This site asked a binder to cover a surface made mostly of loops, where exposed backbone groups need hydrogen-bond partners and small nonpolar patches lie among charged side chains, most of them acidic. Burying such polar groups costs energy unless the binder replaces the water they lose.

The target was a bacterial YbhB/YbcL family Raf kinase inhibitor-like protein: MCTLKISSADFNANDRIPVAYTCDGDNINPSLEVSGVSVKTQSLVLIMDDIDAPEGIFTHWMVWNIDPAVKEIEEGVIPVGTAQGLNDSGRVGYTGPCPSSGLHHYHFRLYALDKKLALPEPVTRDELDEAMANHILEEDDLVGVYSREEI

The starting design was a 69-residue minibinder: QNFKKISKKELKLAQKKVRKHLKYLKRQGFKGKAAKKEFLEFLELLMKRYPSKEAYNFAIEEYEKMFLQ

A model of the two together, with the target as the first chain:
Amino acid sequence: MCTLKISSADFNANDRIPVAYTCDGDNINPSLEVSGVSVKTQSLVLIMDDIDAPEGIFTHWMVWNIDPAVKEIEEGVIPVGTAQGLNDSGRVGYTGPCPSSGLHHYHFRLYALDKKLALPEPVTRDELDEAMANHILEEDDLVGVYSREEI
Amino acid sequence: QNFKKISKKELKLAQKKVRKHLKYLKRQGFKGKAAKKEFLEFLELLMKRYPSKEAYNFAIEEYEKMFLQ
């Protein structure tokens, strides 16, 4: 039963991420909508990453212990009671797309977990991945694209 | 600075994070004072999670190699 869904009011799947959510604009998180959360879910995790980065996967944003009742993560904010991780730019929270060249694919990955996580802060991607292992009930993925070059 | 011993696994994670951060700064064109500011803010966060003298020294040495040579 795969009902978990993530979408955005700010861009459609596989479309360009608006400049406001990138290093060329306000560099804040877009709005994200969450639906289809099962009754077994104890927490949600959201990970934004770029698989096209030249030095391997680049993690832009990690948010965990999102309440399963959350329907929306509003633009530029996070839900009360959630935690954020140390991203690969070296900051806690969101760092938007800033590709050095070409068109990159940015994945907003949503995970439904069967438990809440207890992690030291600030958490890293490897630590979050390890903590989620064997606890993921469902997942969904929203992809946006961005390039700094004219298309 | 209140350094503590950390596990070998934790030290490797800290070193990986240092390398990723510094490569990001280089790729984004950070230089001089701007690079130093970003690095010092990152170092503070790194030490909150991995308060190890070895991790601290590794971070400083890598920063110096990439930005001060």
């Amino acid at each position: 039963m795969c009902t978990l869904k993530i979408s955005s009011a700010d861009f459609n799947a596989n479309d360009r991420i608006p400049v406001a959510y990138t290093c060329d604009g306000d560099n804040i998180n877009p709005s994200l909508e969450v639906s289809g959360v099962s009754v077994k879910t104890q927490s949600l995790v959201l990970i934004m990453d770029d698989i096209d980065a030249p030095e391997g996967i680049f993690t832009h944003w990690m948010v965990w212990n999102i309440d399963p009742a959350v329907k929306e993560i509003e633009e530029g904010v996070i839900p009360v009671g959630t935690a954020q991780g140390l991203n690969d730019s070296g900051r806690v929270g969101y760092t938007g797309p800033c590709p050095s060249s070409g068109l990159h694919h940015y994945h907003f990955r949503l995970y439904a977990l069967d438990k809440k996580l207890a992690l030291p802060e600030p958490v890293t991607r490897d630590e979050l991945d390890e903590a989620m292992a064997n606890h993921i009930l469902e997942e969904d993925d929203l992809v946006g694209v961005y390039s700094r070059e004219e298309i | 600075q209140n350094f503590k011993k950390i596990s070998k696994k934790e030290l490797k994670l800290a070193q990986k994070k240092v390398r990723k951060h510094l490569k990001y700064l280089k790729r984004q064109g950070f230089k001089g004072k701007a690079a130093k500011k970003e690095f010092l803010e990152f170092l503070e966060l790194l030490m909150k999670r991995y308060p190890s003298k070895e991790a601290y020294n590794f971070a400083i040495e890598e920063y110096e190699k990439m930005f001060l040579q």

All structures and binding outcomes here are computed predictions, with no experimental measurements behind them.

The binder's lysine-rich first helix ran past target Glu130, Asp126, Asp88 and Glu55. Its second helix and a loop residue covered the region around target Gly90, Pro122 and Thr124. A script chose the edits, making each variant from the current lead, initially the starting design.

## Variant 1

Glu38Met, in the second helix, was predicted to bind more weakly. The glutamate had formed a salt bridge with target Arg91, which methionine only grazed. New packing elsewhere apparently did not repay the lost charge pair.

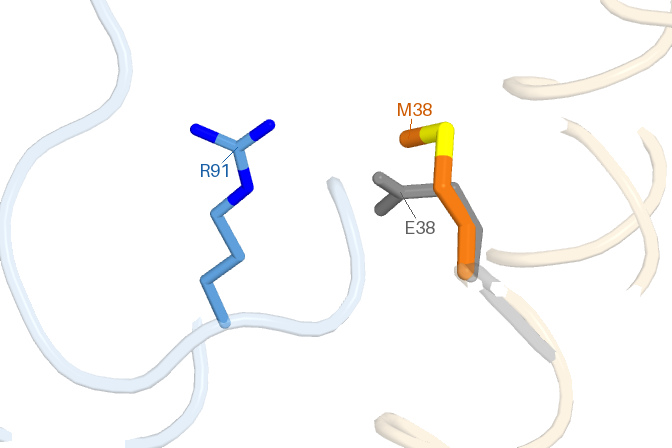
Glu38Met beside target Arg91, with the old side chain gray, the new one orange and the target blue. These views use one predicted model apiece and draw its polar contacts as dashes; the text follows the consensus of the predictions, so the two can differ.

## Variant 2

Lys17Gln + His21Phe was computed to be favorable and became the current lead. In the first helix, Gln17 replaced a salt bridge to target Asp88 with a hydrogen bond, kept the bond to the Asn87 backbone, and traded contact with Leu86 for Thr124. Phe21 lay against target Ser89 and Gly90, without histidine's backbone hydrogen bond. Neither edit could be credited alone.

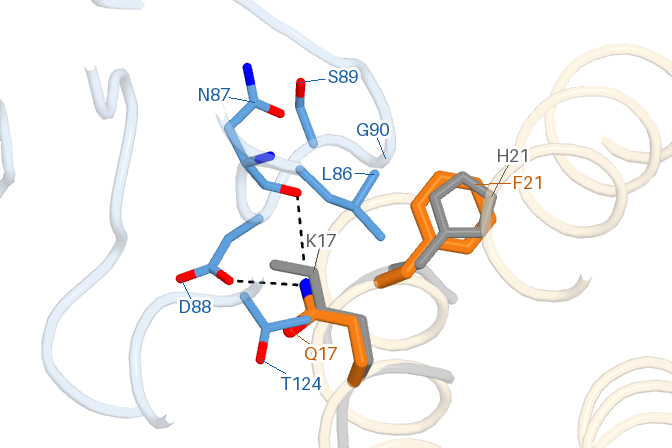
Lys17Gln + His21Phe with target Leu86 through Gly90 and Thr124.

## Variant 3

Lys23Arg + Lys33Glu left predicted binding about the same and was not kept. Arginine rested on target Glu55 as lysine had, while binder position 33, in the second helix, made no lasting contact with either charge.

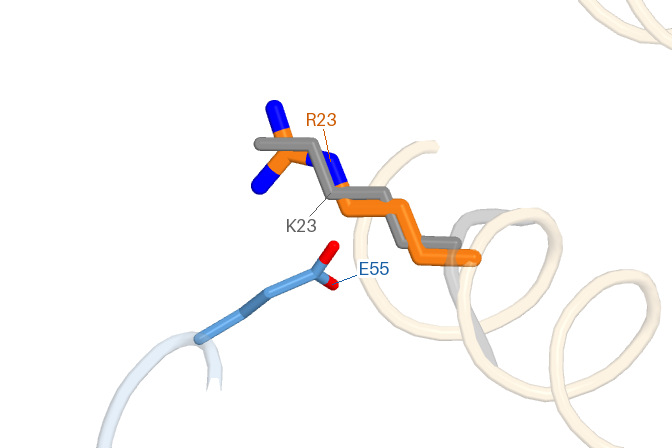
Lys23Arg beside target Glu55.

## Variant 4

With Lys20Ser, the binder was predicted to bind far more weakly. This first-helix lysine had packed against target Asp88 and formed a salt bridge with it. The variant could not be placed reliably, but a short, neutral serine probably could not replace that pairing.

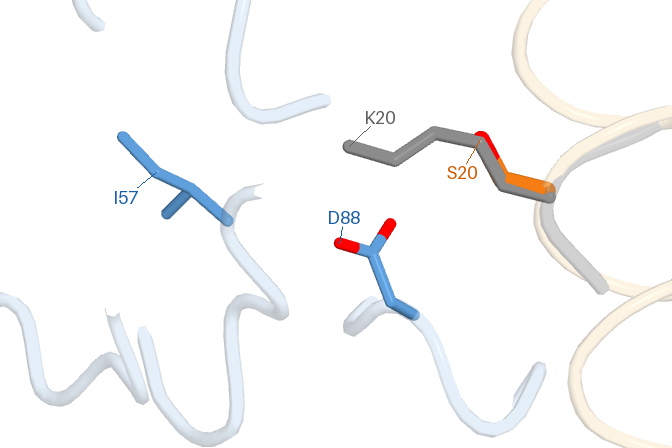
Lys20Ser with target Ile57 and Asp88.

## Variant 5

Gln17Ser + Tyr50Lys was computed to be strongly unfavorable. Gln17 had hydrogen-bonded to target Asn87 and Asp88, and Tyr50, in the binder's loop, to Thr124 and Glu127. No dependable bound structure emerged, so the damage could have come from either edit or both.

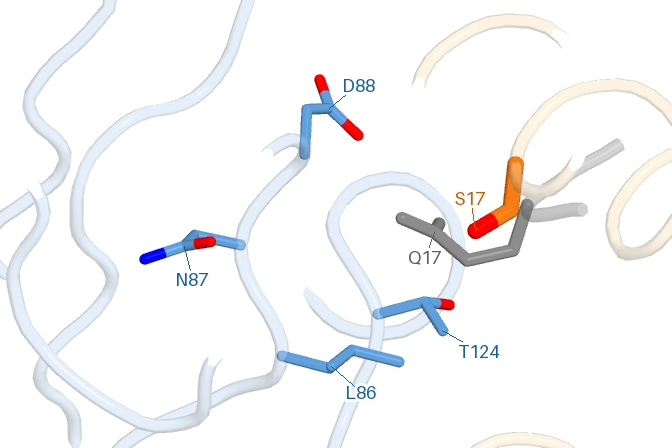
Gln17Ser among target Leu86, Asn87, Asp88 and Thr124.

## Variant 6

Lys23Arg alone was computed to be neutral and was set aside. Both long, positive side chains leaned on target Glu55, suggesting that they were interchangeable here.

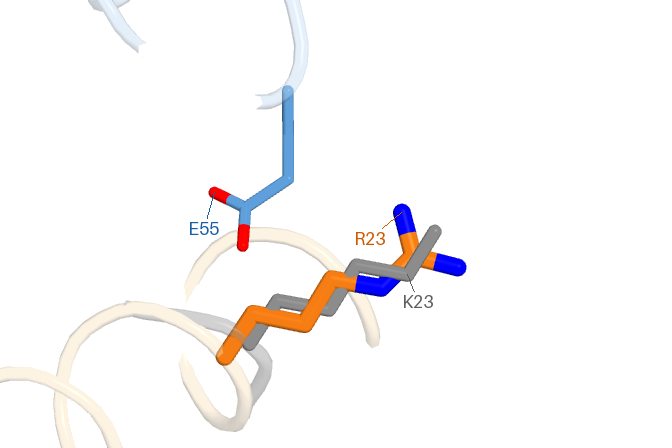
Lys23Arg next to target Glu55.

## Variant 7

Weaker binding was predicted for Lys23Arg + Tyr24Phe + Lys48Leu. The contacts did not explain it: position 23 still met target Glu55, the ring at 24 still covered Phe58 and Ser89, and position 48 still only brushed Glu121 and Pro122. Since Lys23Arg alone had been neutral, suspicion fell on the missing hydroxyl at 24 or charge at 48.

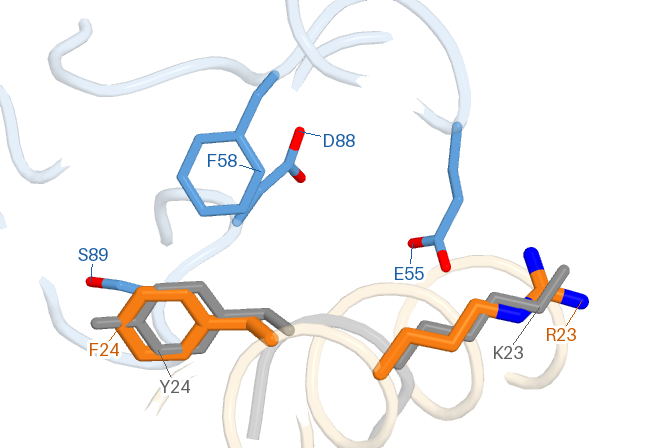
Tyr24Phe + Lys23Arg with target Glu55, Phe58, Asp88 and Ser89.

## Variant 8

Phe42Tyr + Tyr50Lys was predicted to bind much more weakly. In the second helix, Tyr42 kept the contact with target Gly90, but Lys50 lost hold of Thr124 and Glu127. Binder Lys9 and Leu45 also lost contacts. Both variants containing Tyr50Lys had fared badly, which implicated that edit without isolating it.

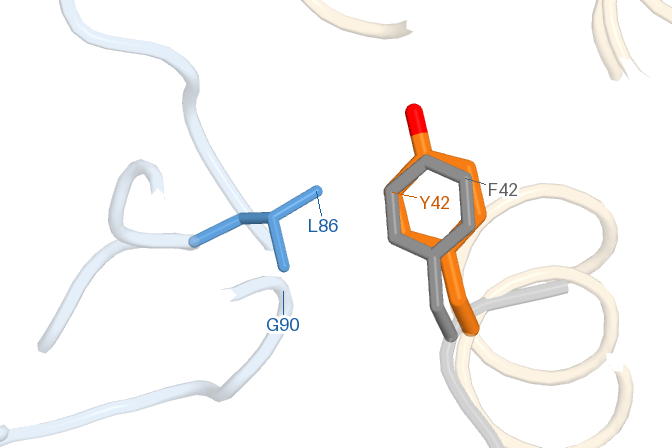
Phe42Tyr near target Leu86 and Gly90.

## Variant 9

The charge reversal Lys16Glu was computed to be unfavorable. Lysine had reached from the first helix to form a salt bridge with target Asp126, whereas glutamate found no stable partner, plausibly because the two acids repelled each other.

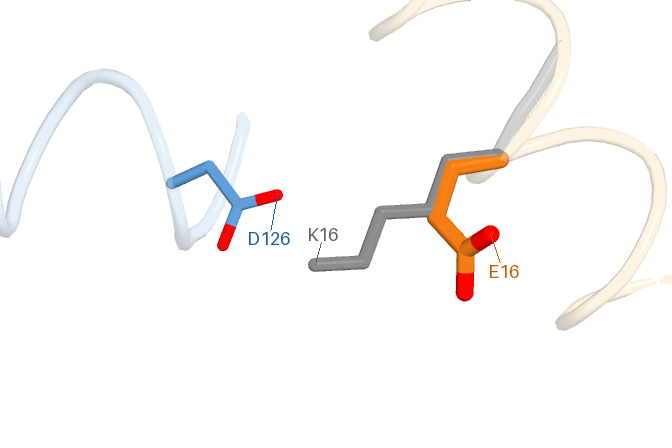
Lys16Glu beside target Asp126.

## Variant 10

For Phe21Ile + Arg49Ser, the prediction was far weaker binding. Ile21 still covered target Ser89 and Gly90 and added Asp88. Arg49, in the second helix, had lain across target Pro120 and Pro122 while pairing with Glu127; serine offered only a hydrogen bond to the Pro122 backbone. That loss seemed the likelier cause.

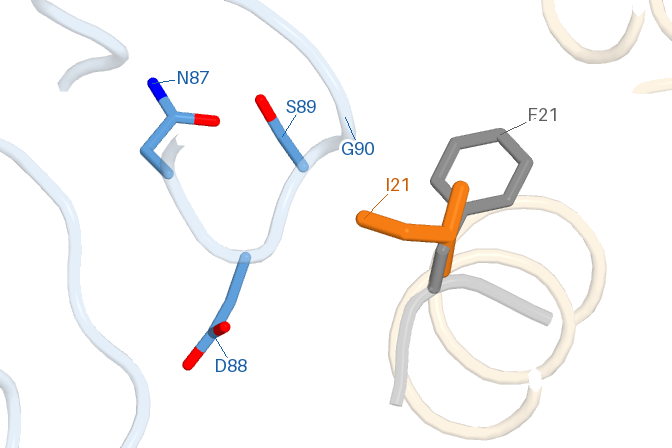
Phe21Ile with target Asn87 through Gly90.

## Variant 11

Phe21Leu + Gln28Tyr made little difference to predicted binding, and the current lead stood. Tyr28, in the first helix, kept the hydrogen bond to the target Cys98 backbone, added another to Ser100 and packed against both. Leu21 lost contact with target Ser89, and binder Gln17 lost its bond to Asp88. Gains and losses may have cancelled.

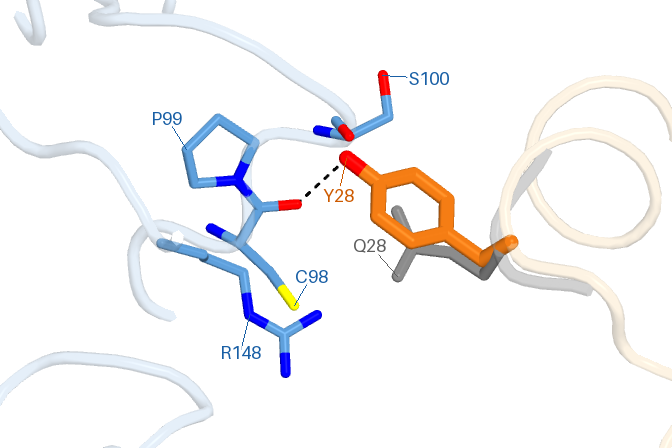
Gln28Tyr with target Cys98, Pro99, Ser100 and Arg148.

## Variant 12

Lys36Glu was computed to be neutral and was not carried forward. Neither side chain at this second-helix position engaged the target consistently, which probably explained why reversing the charge was tolerated.

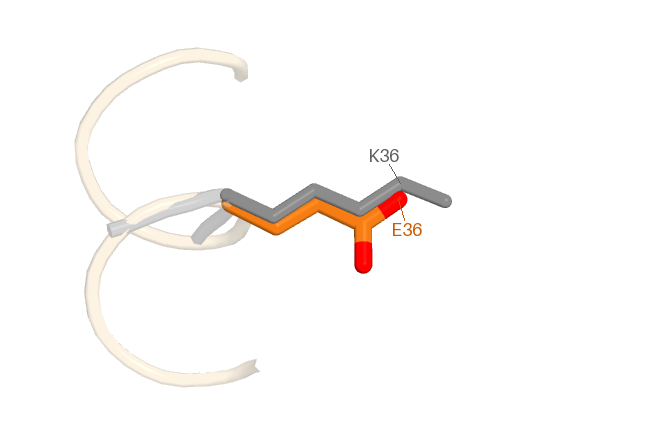
Lys36Glu, with no target residue close enough to be drawn.

## Variant 13

Phe42Arg was predicted to bind more tightly and joined Gln17 and Phe21 in the current lead. Arginine preserved the contact with target Gly90, packed against Arg91 and hydrogen-bonded to the Ser89 backbone. Its long side chain can deliver a donor to an exposed carbonyl, and the added contacts apparently outweighed the nearby positive charge of Arg91.

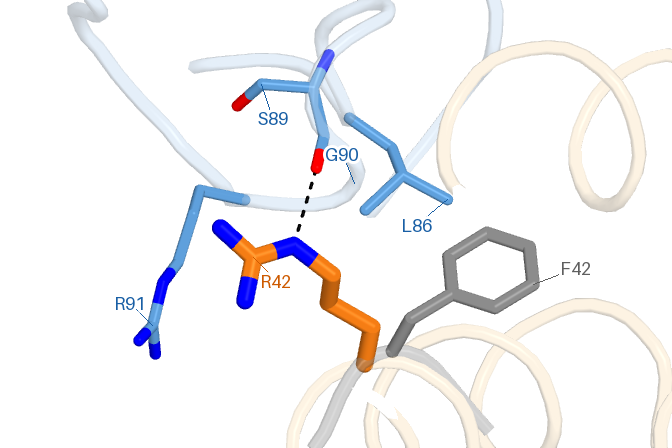
Phe42Arg among target Leu86, Ser89, Gly90 and Arg91.

## Variant 14

Arg49Tyr was computed to be highly unfavorable, and its bound arrangement was uncertain. Tyrosine can stack on prolines such as target Pro120 and Pro122, but cannot reproduce arginine's salt bridge to Glu127. Together with the earlier serine variant, this suggested that position 49 needed both reach and positive charge.

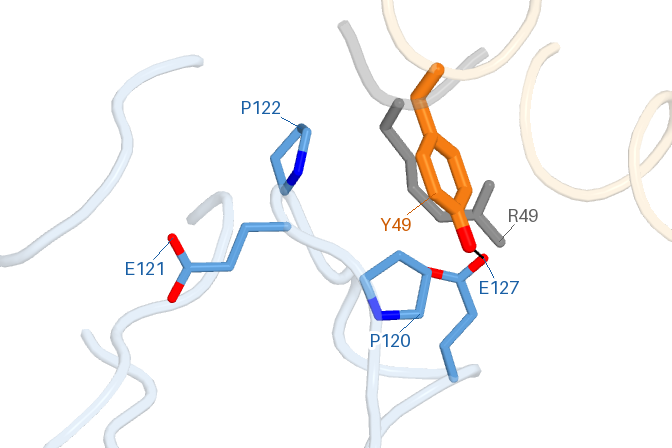
Arg49Tyr with target Pro120, Glu121, Pro122 and Glu127.

## Variant 15

Gln17His + Arg42Phe was predicted to bind more weakly. Histidine matched glutamine's contacts with target Leu86 and the Asn87 backbone, while Phe42 gave up Ser89 and Arg91. Undoing the favorable arginine edit may have been enough to explain the decline, leaving histidine's effect unclear.

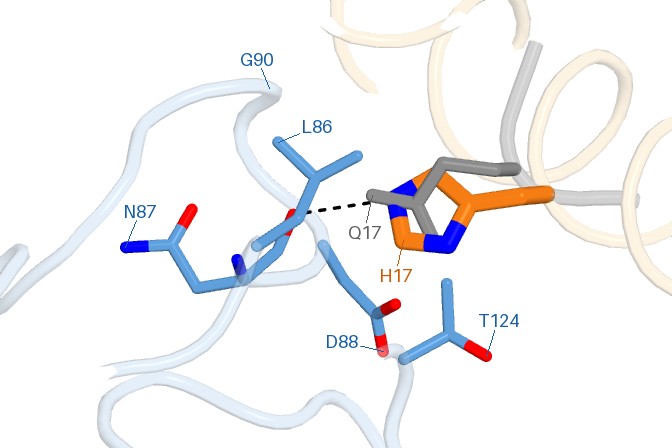
Gln17His with target Leu86, Asn87, Asp88, Gly90 and Thr124.

## Variant 16

Phe21His + Arg42Phe + Tyr50Phe was computed to be favorable, and all three edits entered the current lead. His21 regained its hydrogen bond to the target Ser89 backbone as position 42 relinquished its own, and the like-charge pairing with Arg91 disappeared. Phe50 stayed against target Thr124 without tyrosine's hydrogen bonds. Histidine may have satisfied Ser89 at less electrostatic cost, though the edits were not separated.

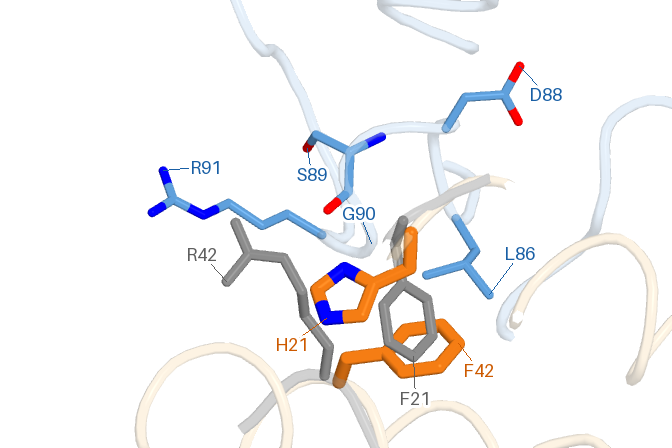
Phe21His + Arg42Phe with target Leu86, Asp88, Ser89, Gly90 and Arg91.

## Variant 17

Predicted binding was essentially unchanged by Glu38Leu, which was not kept. Leucine lost the salt bridge to target Arg91 and scarcely reached that residue. Methionine had done the same in an earlier background and fared worse, a difference the contacts did not explain.

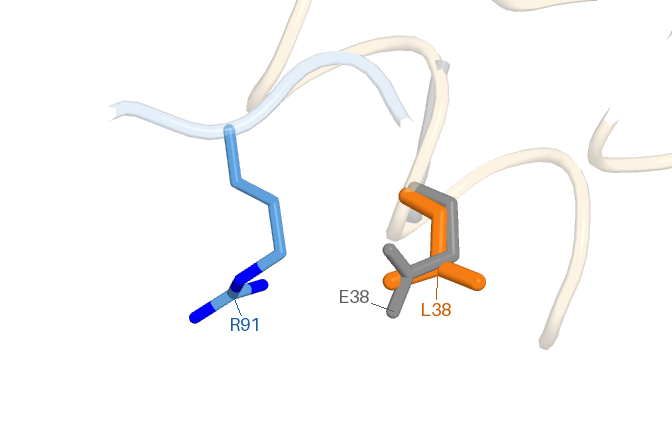
Glu38Leu beside target Arg91.

## Variant 18

Lys16Asn + Glu38Arg was predicted to bind more weakly. Both salt bridges vanished: Asn16 hardly reached target Asp126, and Arg38 set a positive charge near target Arg91. Either change could have accounted for the result.

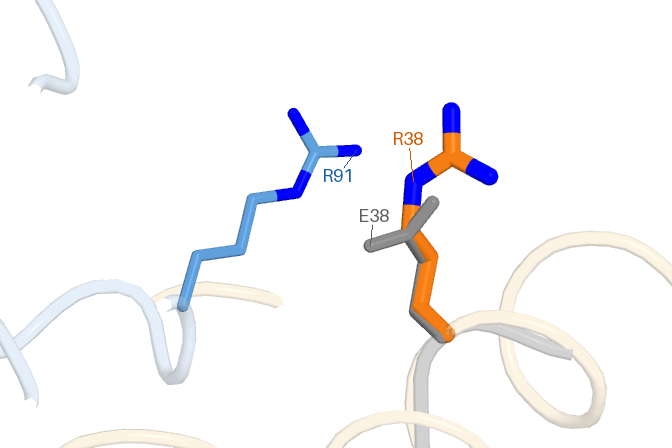
Glu38Arg next to target Arg91.

## What the predictions favored

The best design overall was variant 16: QNFKKISKKELKLAQKQVRKHLKYLKRQGFKGKAAKKEFLEFLELLMKRFPSKEAYNFAIEEYEKMFLQ

It was predicted to bind far more tightly than the starting design, with a confidently modelled interface. Because positions 21 and 42 had reverted, it differed only by Lys17Gln + Tyr50Phe. Both new side chains packed against target Thr124, and Gln17 also met Leu86. Burying less polar groups there may have cost less, but the contacts alone did not explain so large a gain.

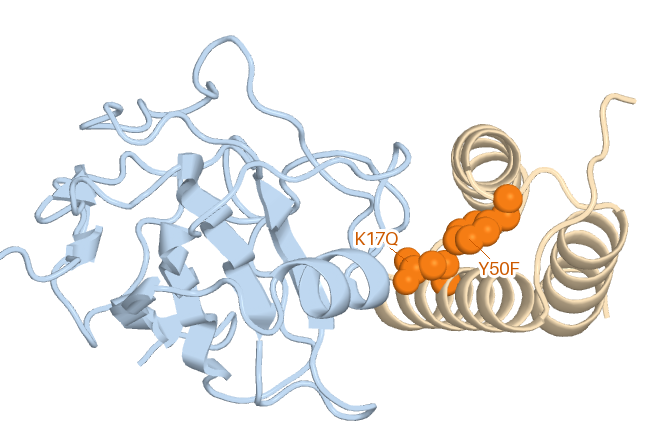
The final complex, with the target pale blue, the binder pale orange and side chains that differ from the start as orange spheres.

The predictions most clearly favored long, positive binder side chains facing target acids: Lys16 at Asp126, Lys20 at Asp88, and Arg49 at Glu127 and the nearby prolines. They also favored designs with glutamine at 17, an aromatic ring at 50, and a hydrogen-bond partner for the target Ser89 backbone, supplied by His21 or Arg42. In the best design, binder Tyr24 covered target Phe58 and Phe42 covered Gly90. Binder Glu38 paired with Arg91, although leucine served about as well.

The changes to avoid, by these predictions, were removing or reversing the positive charge at binder positions 16, 20 and 49 and, less certainly, placing lysine at 50 or arginine at 38. Charge reversals at 33 and 36, which lacked stable target contacts, were tolerated.